Mutating a nanobody against a plant ferredoxin-type protein

The target is a 2Fe-2S ferredoxin-type domain-containing protein from Pentapetalae: MASSSQESIPTQPEKPEIELEFIGPKRGNDGSYPLEKVKAESGEKLLRNIMLDNKIDLYTKFRRVANCGGRGICGTCICEIEDGMDLLSEKSDKEKRILKDKPESWRLACQTRVGNKENSGKVVVQRIPQSKE

The starting binder is a nanobody, numbered sequentially rather than by an antibody scheme: QVQLVESGGGLVQAGGSLRLSCAASGFTSGILSEGWYRQAPGKQRELVAAINSDGTIYYADFVKGRFTISRGNAKNTVYLQMNSLSVEDTAVYYCATLEYINGGTYIKRYWGQGTQVTVSS

The binder's CDR3 loop runs along the target strand carrying Tyr33 and Leu35. Other contacts gather around target Glu82, while the framework meets the loop around target Pro103. All structures and binding effects here are computed predictions, not measurements.

Problem. Binder Ile107 rests on target Ile23 and pairs backbones with Tyr33, while binder Arg109 bonds to target Glu82 and Gln126. Would you estimate that arginine in place of Ile107 and leucine in place of Arg109 strengthen, weaken or preserve binding?

Solution. They weaken it greatly, by this estimate. No reliable pose emerges, perhaps because a hydrophobic contact and a salt bridge go together.

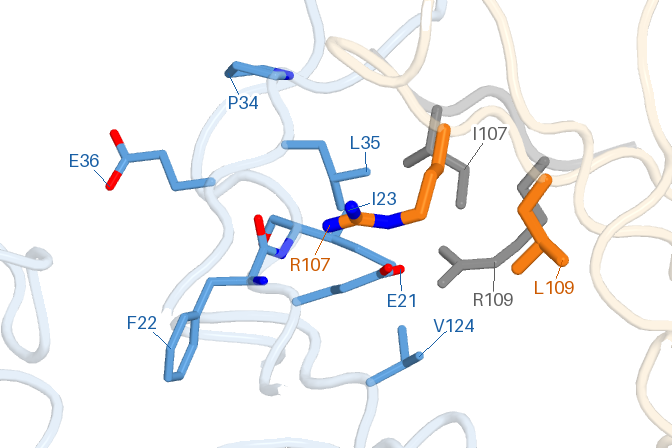
Arg107 and Leu109 overlaid on the earlier pose near target Ile23 and Leu35, with old side chains gray, new ones orange and target residues blue. The close-ups each come from a single predicted structure, whose polar contacts are dashed; the text counts only contacts that most of the models share.

Problem. Binder Tyr58 lies against target Met85, and binder Lys108 contacts target Asp30, Gly31 and Ser32. How do phenylalanine in place of Tyr58 and asparagine in place of Lys108 affect the bound state?

Solution. The modelled complex is severely destabilised, its geometry uncertain. Either tyrosine's hydroxyl or lysine's reach and charge may matter.

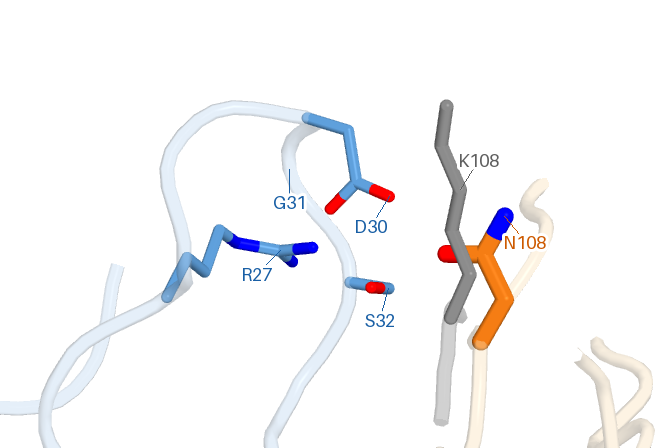
Asparagine in place of Lys108, beside target Asp30, Gly31 and Ser32.

Problem. Binder Leu98 touches target Glu82, and binder Tyr100 hydrogen-bonds to target Glu21 and Lys122. What are isoleucine in place of Leu98 and phenylalanine in place of Tyr100 likely to do to binding?

Solution. Likely diminish it sharply. The variant cannot be placed confidently. The missing hydroxyl is a plausible cause, though isoleucine's branching could contribute.

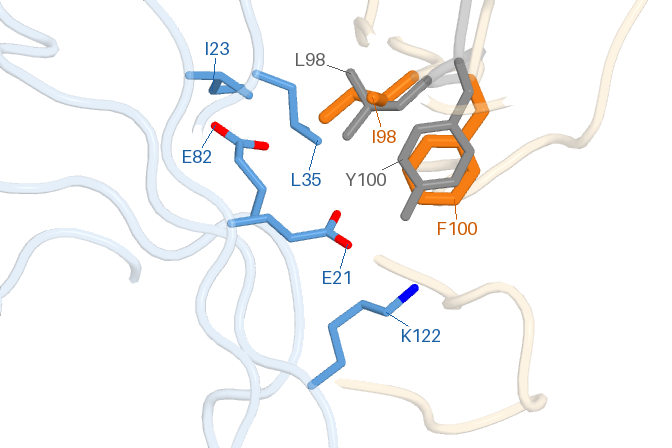
Ile98 and Phe100, with target Glu21, Glu82 and Lys122.

Problem. In CDR1, neither Gly30 nor Ser33 steadily touches the target. How does binding shift, if at all, with serine in place of Gly30 and arginine in place of Ser33?

Solution. Predicted binding shifts upward, making this variant the incumbent, the design we build on. Arg33 forms a salt bridge and a hydrogen bond to the backbone of target Glu82, and binder Gly104 gains a backbone bond to target Lys37. Charge pairing probably helps, though neither mutation is tested alone.

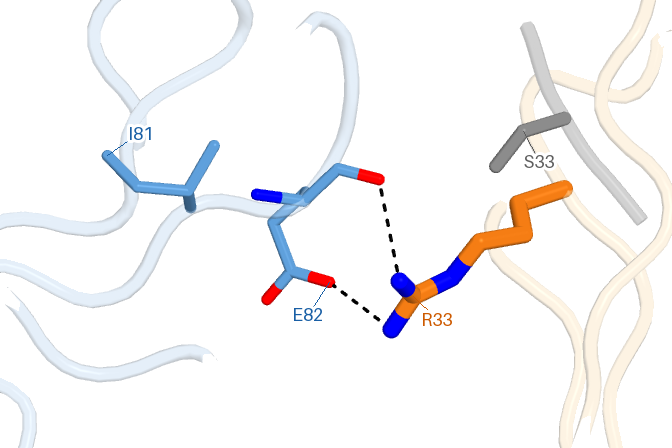
Arginine in place of Ser33, beside target Ile81 and Glu82.

Problem. Binder Ile101 grazes target Ser32, and Gly104 has that backbone bond. Is the interaction likely to be reinforced by lysine in place of Ile101 and phenylalanine in place of Gly104?

Solution. No, likely undermined. Lys101 finds no steady partner, and Phe104 only brushes target Leu35 and Lys37. The lost bond may be the cost.

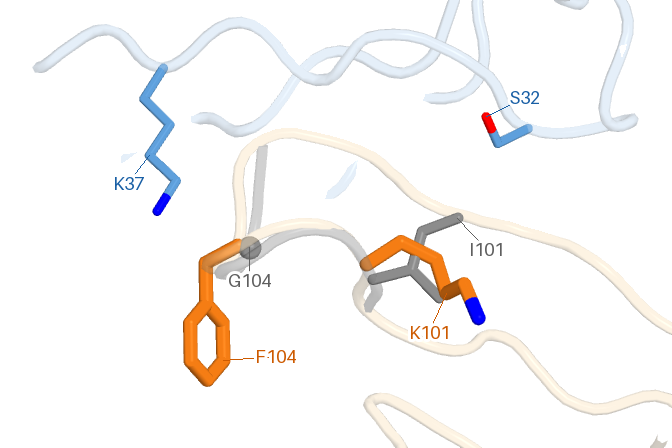
Lys101 and Phe104, with target Ser32 and Lys37.

Problem. Binder Glu99 has no lasting target contact, while Tyr106 covers target Ser32, Tyr33 and Pro34. What is your best estimate for isoleucine in place of Glu99 and lysine in place of Tyr106?

Solution. Binding is roughly preserved, by this estimate, so the incumbent stays. Lys106 gives up target Pro34 for a salt bridge to target Asp30, possibly an even trade.

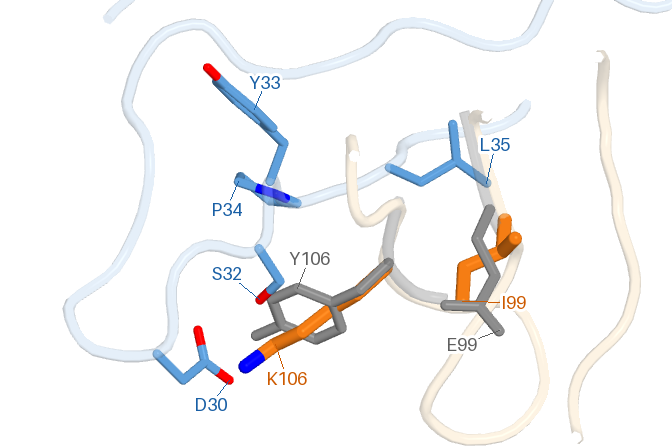
Ile99 and Lys106, with target Asp30, Ser32 and Tyr33.

Problem. Neither Ile57 in CDR2 nor Glu99 in CDR3 steadily contacts the target. How would you characterise the impact of alanine in place of Ile57 and leucine in place of Glu99?

Solution. The modelled bound state is destabilised. Neither new residue engages, yet binder Asp61 and Arg109 lose hydrogen bonds to target Glu104 and Gln126 respectively, suggesting an indirect effect.

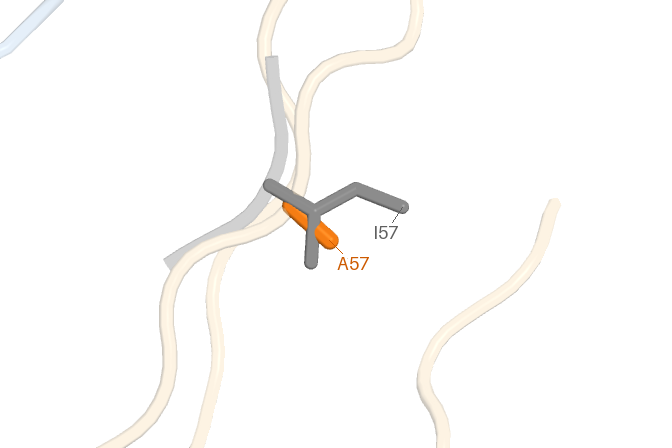
Alanine in place of Ile57, with the old binder overlaid on the new pose.

Problem. Asp54 in CDR2 lacks a steady target partner, and binder Tyr106 still covers target Ser32 through Pro34. What are arginine in place of Asp54 and tryptophan in place of Tyr106 likely to do to binding?

Solution. Likely enhance it, and this variant becomes the incumbent. Trp106 touches the same residues, Arg54 makes no steady contact, and binder Arg33 loses its packing against target Glu82. The contacts do not explain the gain.

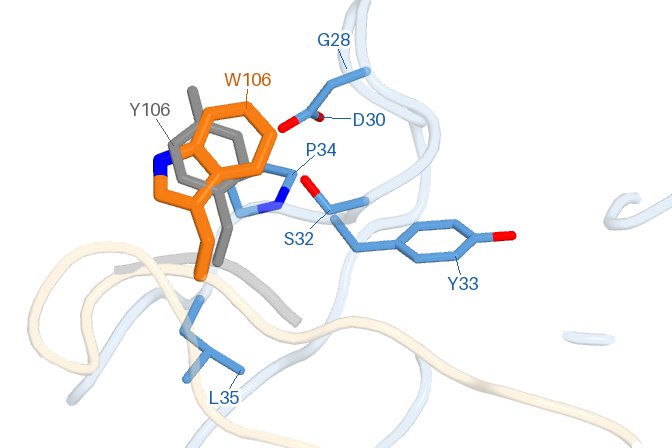
Tryptophan in place of Tyr106, beside target Ser32, Tyr33 and Pro34.

Problem. Binder Gly104 and Thr105 bond through their backbones to target Lys37 and Leu35. Does binding shift with tyrosine in place of each?

Solution. Predicted binding hardly shifts, and the incumbent stays. Both bonds survive, presumably because they need no particular side chain.

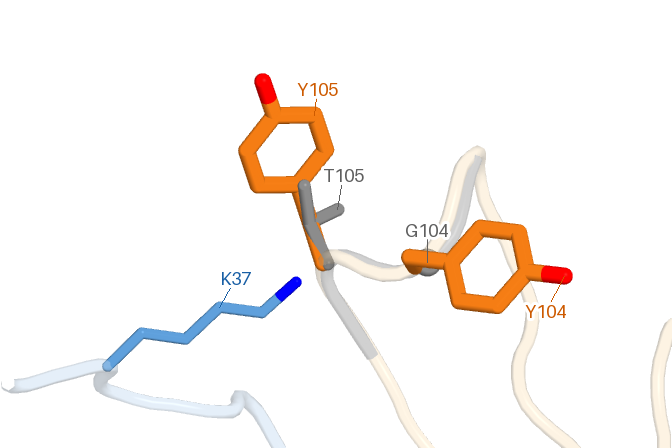
Tyr104 and Tyr105, near target Lys37.

Problem. Binder Tyr100 bonds to target Glu21 and Lys122, and binder Arg109 to target Glu82 and Gln126. Do lysine in place of Tyr100 and histidine in place of Arg109 reinforce the interaction?

Solution. No, it is likely undermined badly. Lys100 pairs with target Glu21 but approaches the target's positive Lys37 and Lys122, while His109 scarcely reaches target Glu82. Repulsion and arginine's lost bonds may both count.

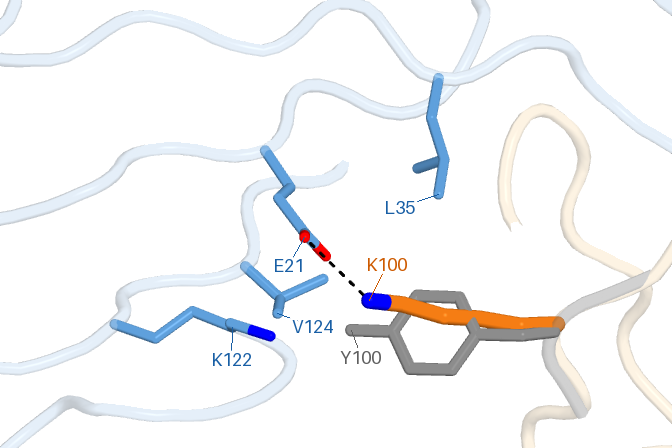
Lysine in place of Tyr100, near target Glu21, Leu35 and Lys122.

Problem. Leu32 in CDR1 leans on target Val124, and binder Trp106 covers target Ser32 through Pro34. Do alanine in place of Leu32 and tyrosine in place of Trp106 strengthen, weaken or preserve binding?

Solution. They roughly preserve it, by this estimate, and neither is kept. Ala32 merely grazes target Asp83, while Tyr106 retains tryptophan's partners. Leucine's contact seems dispensable here.

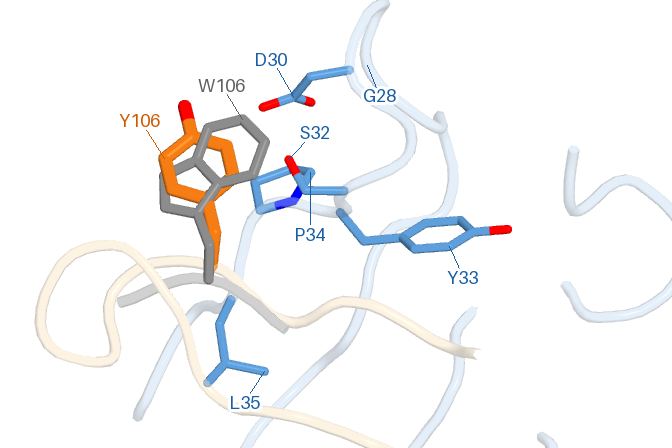
Tyrosine in place of Trp106, beside target Ser32, Tyr33 and Pro34.

Problem. Tyr58 in CDR2 rests on target Met85, and binder Gly104 bonds to target Lys37. What does lysine in place of both Tyr58 and Gly104 do to the bound state?

Solution. It is predicted to be destabilised. Lys104 keeps the backbone bond, but Lys58 leaves target Met85 and only skims target Glu104. Lost aromatic packing is a likely reason.

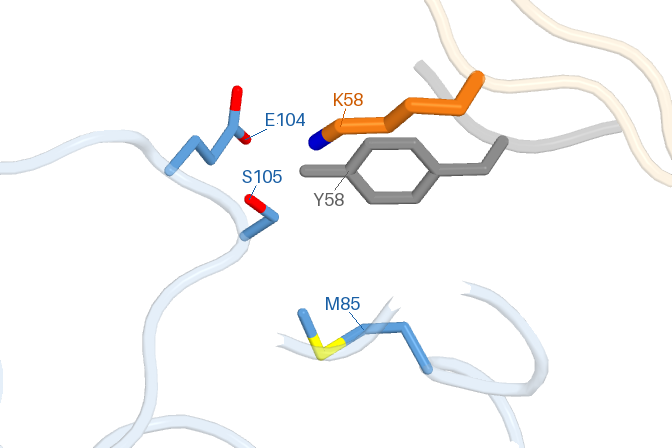
Lysine in place of Tyr58, near target Met85 and Glu104.

Problem. Binder Ile107 sits against target Ile23 and Leu35, and binder Arg109 holds target Glu82 and Gln126. What is phenylalanine in place of both Ile107 and Arg109 likely to do to binding?

Solution. Likely diminish it greatly. Both rings find packing, but arginine's bonds vanish, as does binder Gly104's bond to target Lys37. Hydrophobic bulk apparently cannot replace those polar links.

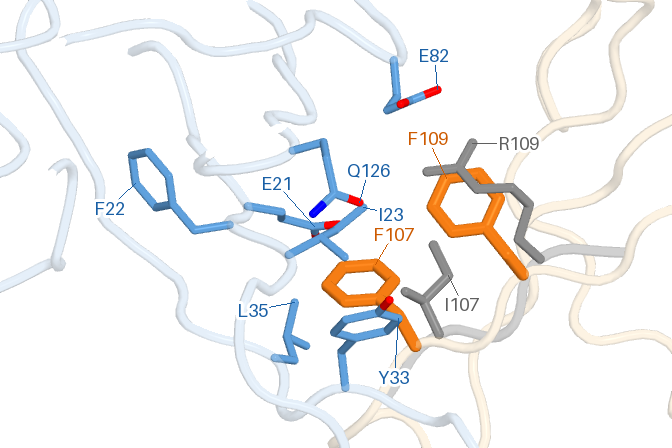
Phe107 and Phe109, with target Ile23, Leu35 and Glu82.

Problem. Binder Arg33 holds target Glu82, and binder Trp106 covers target Ser32 through Pro34. How does binding shift, if at all, with lysine in place of Arg33 and tyrosine in place of Trp106?

Solution. Computed binding stays about level, and the incumbent remains. Both replacements keep their predecessors' partners, which may explain the tolerance, although binder Arg109 loses its bond to target Gln126.

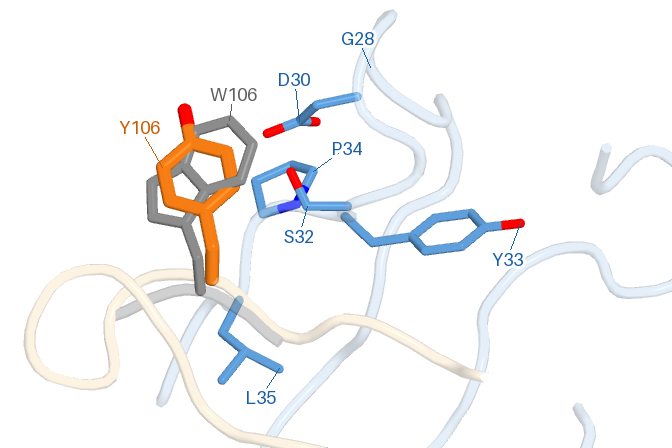
Tyrosine in place of Trp106, near target Ser32 through Leu35.

Problem. Binder Tyr100 bonds to target Glu21 and Lys122, and binder Ile107 meets target Ile23, Tyr33 and Leu35. Is the interaction reinforced by phenylalanine in place of both Tyr100 and Ile107?

Solution. No, likely undermined severely, with no dependable pose. Suspicion again falls on the missing hydroxyl, though extra bulk at 107 could share the blame.

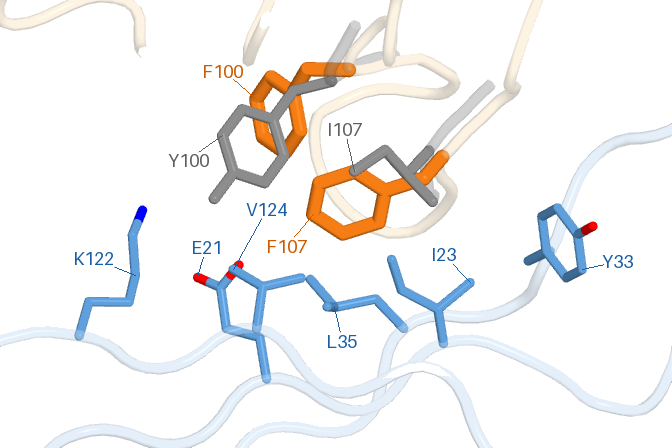
Phe100 and Phe107, with target Glu21, Ile23 and Lys122.

Problem. Binder Arg33 holds target Glu82, and binder Thr105 pairs backbones with target Leu35. What is your estimate for lysine in place of Arg33 and leucine in place of Thr105?

Solution. Binding is about preserved, by this estimate, and the incumbent stands. The salt bridge and backbone pairing persist and apparently suffice, though binder Arg109 again lets go of target Gln126.

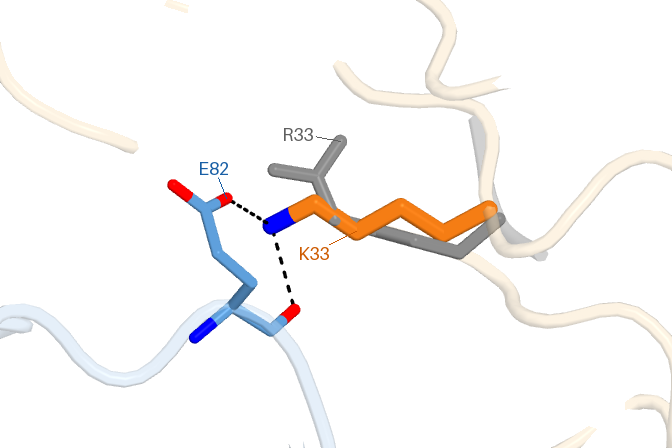
Lysine in place of Arg33, beside target Glu82.

The best design carries serine in place of Gly30, arginine in place of both Ser33 and Asp54, and tryptophan in place of Tyr106. It is predicted to bind far better than the start, with moderate confidence in its interface: QVQLVESGGGLVQAGGSLRLSCAASGFTSSILREGWYRQAPGKQRELVAAINSRGTIYYADFVKGRFTISRGNAKNTVYLQMNSLSVEDTAVYYCATLEYINGGTWIKRYWGQGTQVTVSS

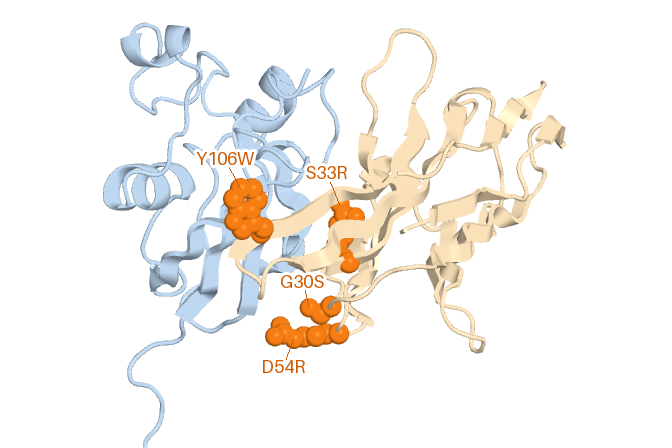
The final complex, with the target pale blue, the binder pale orange and mutated side chains as orange spheres.

What does this target want? The predictions favour positive side chains around target Glu82: arginine at binder position 109, and arginine or lysine at 33. They favour binder Tyr100, bonding to target Glu21 and Lys122, binder Ile107 against target Ile23 and Leu35, and binder Tyr58 on target Met85. Binder Lys108 is prudent to keep. Since mutations come in pairs, each assignment is an inference.

Along CDR3, the predictions favour keeping the backbone bonds at 104, 105 and 107, while allowing varied side chains at 105 and tryptophan, tyrosine or lysine at 106. They disfavour trading polar links for hydrophobic bulk, even tyrosine for phenylalanine, and placing positive charge at 100 beside the target's lysines. Positions without steady contact also deserve care, since changing them can lower predicted binding.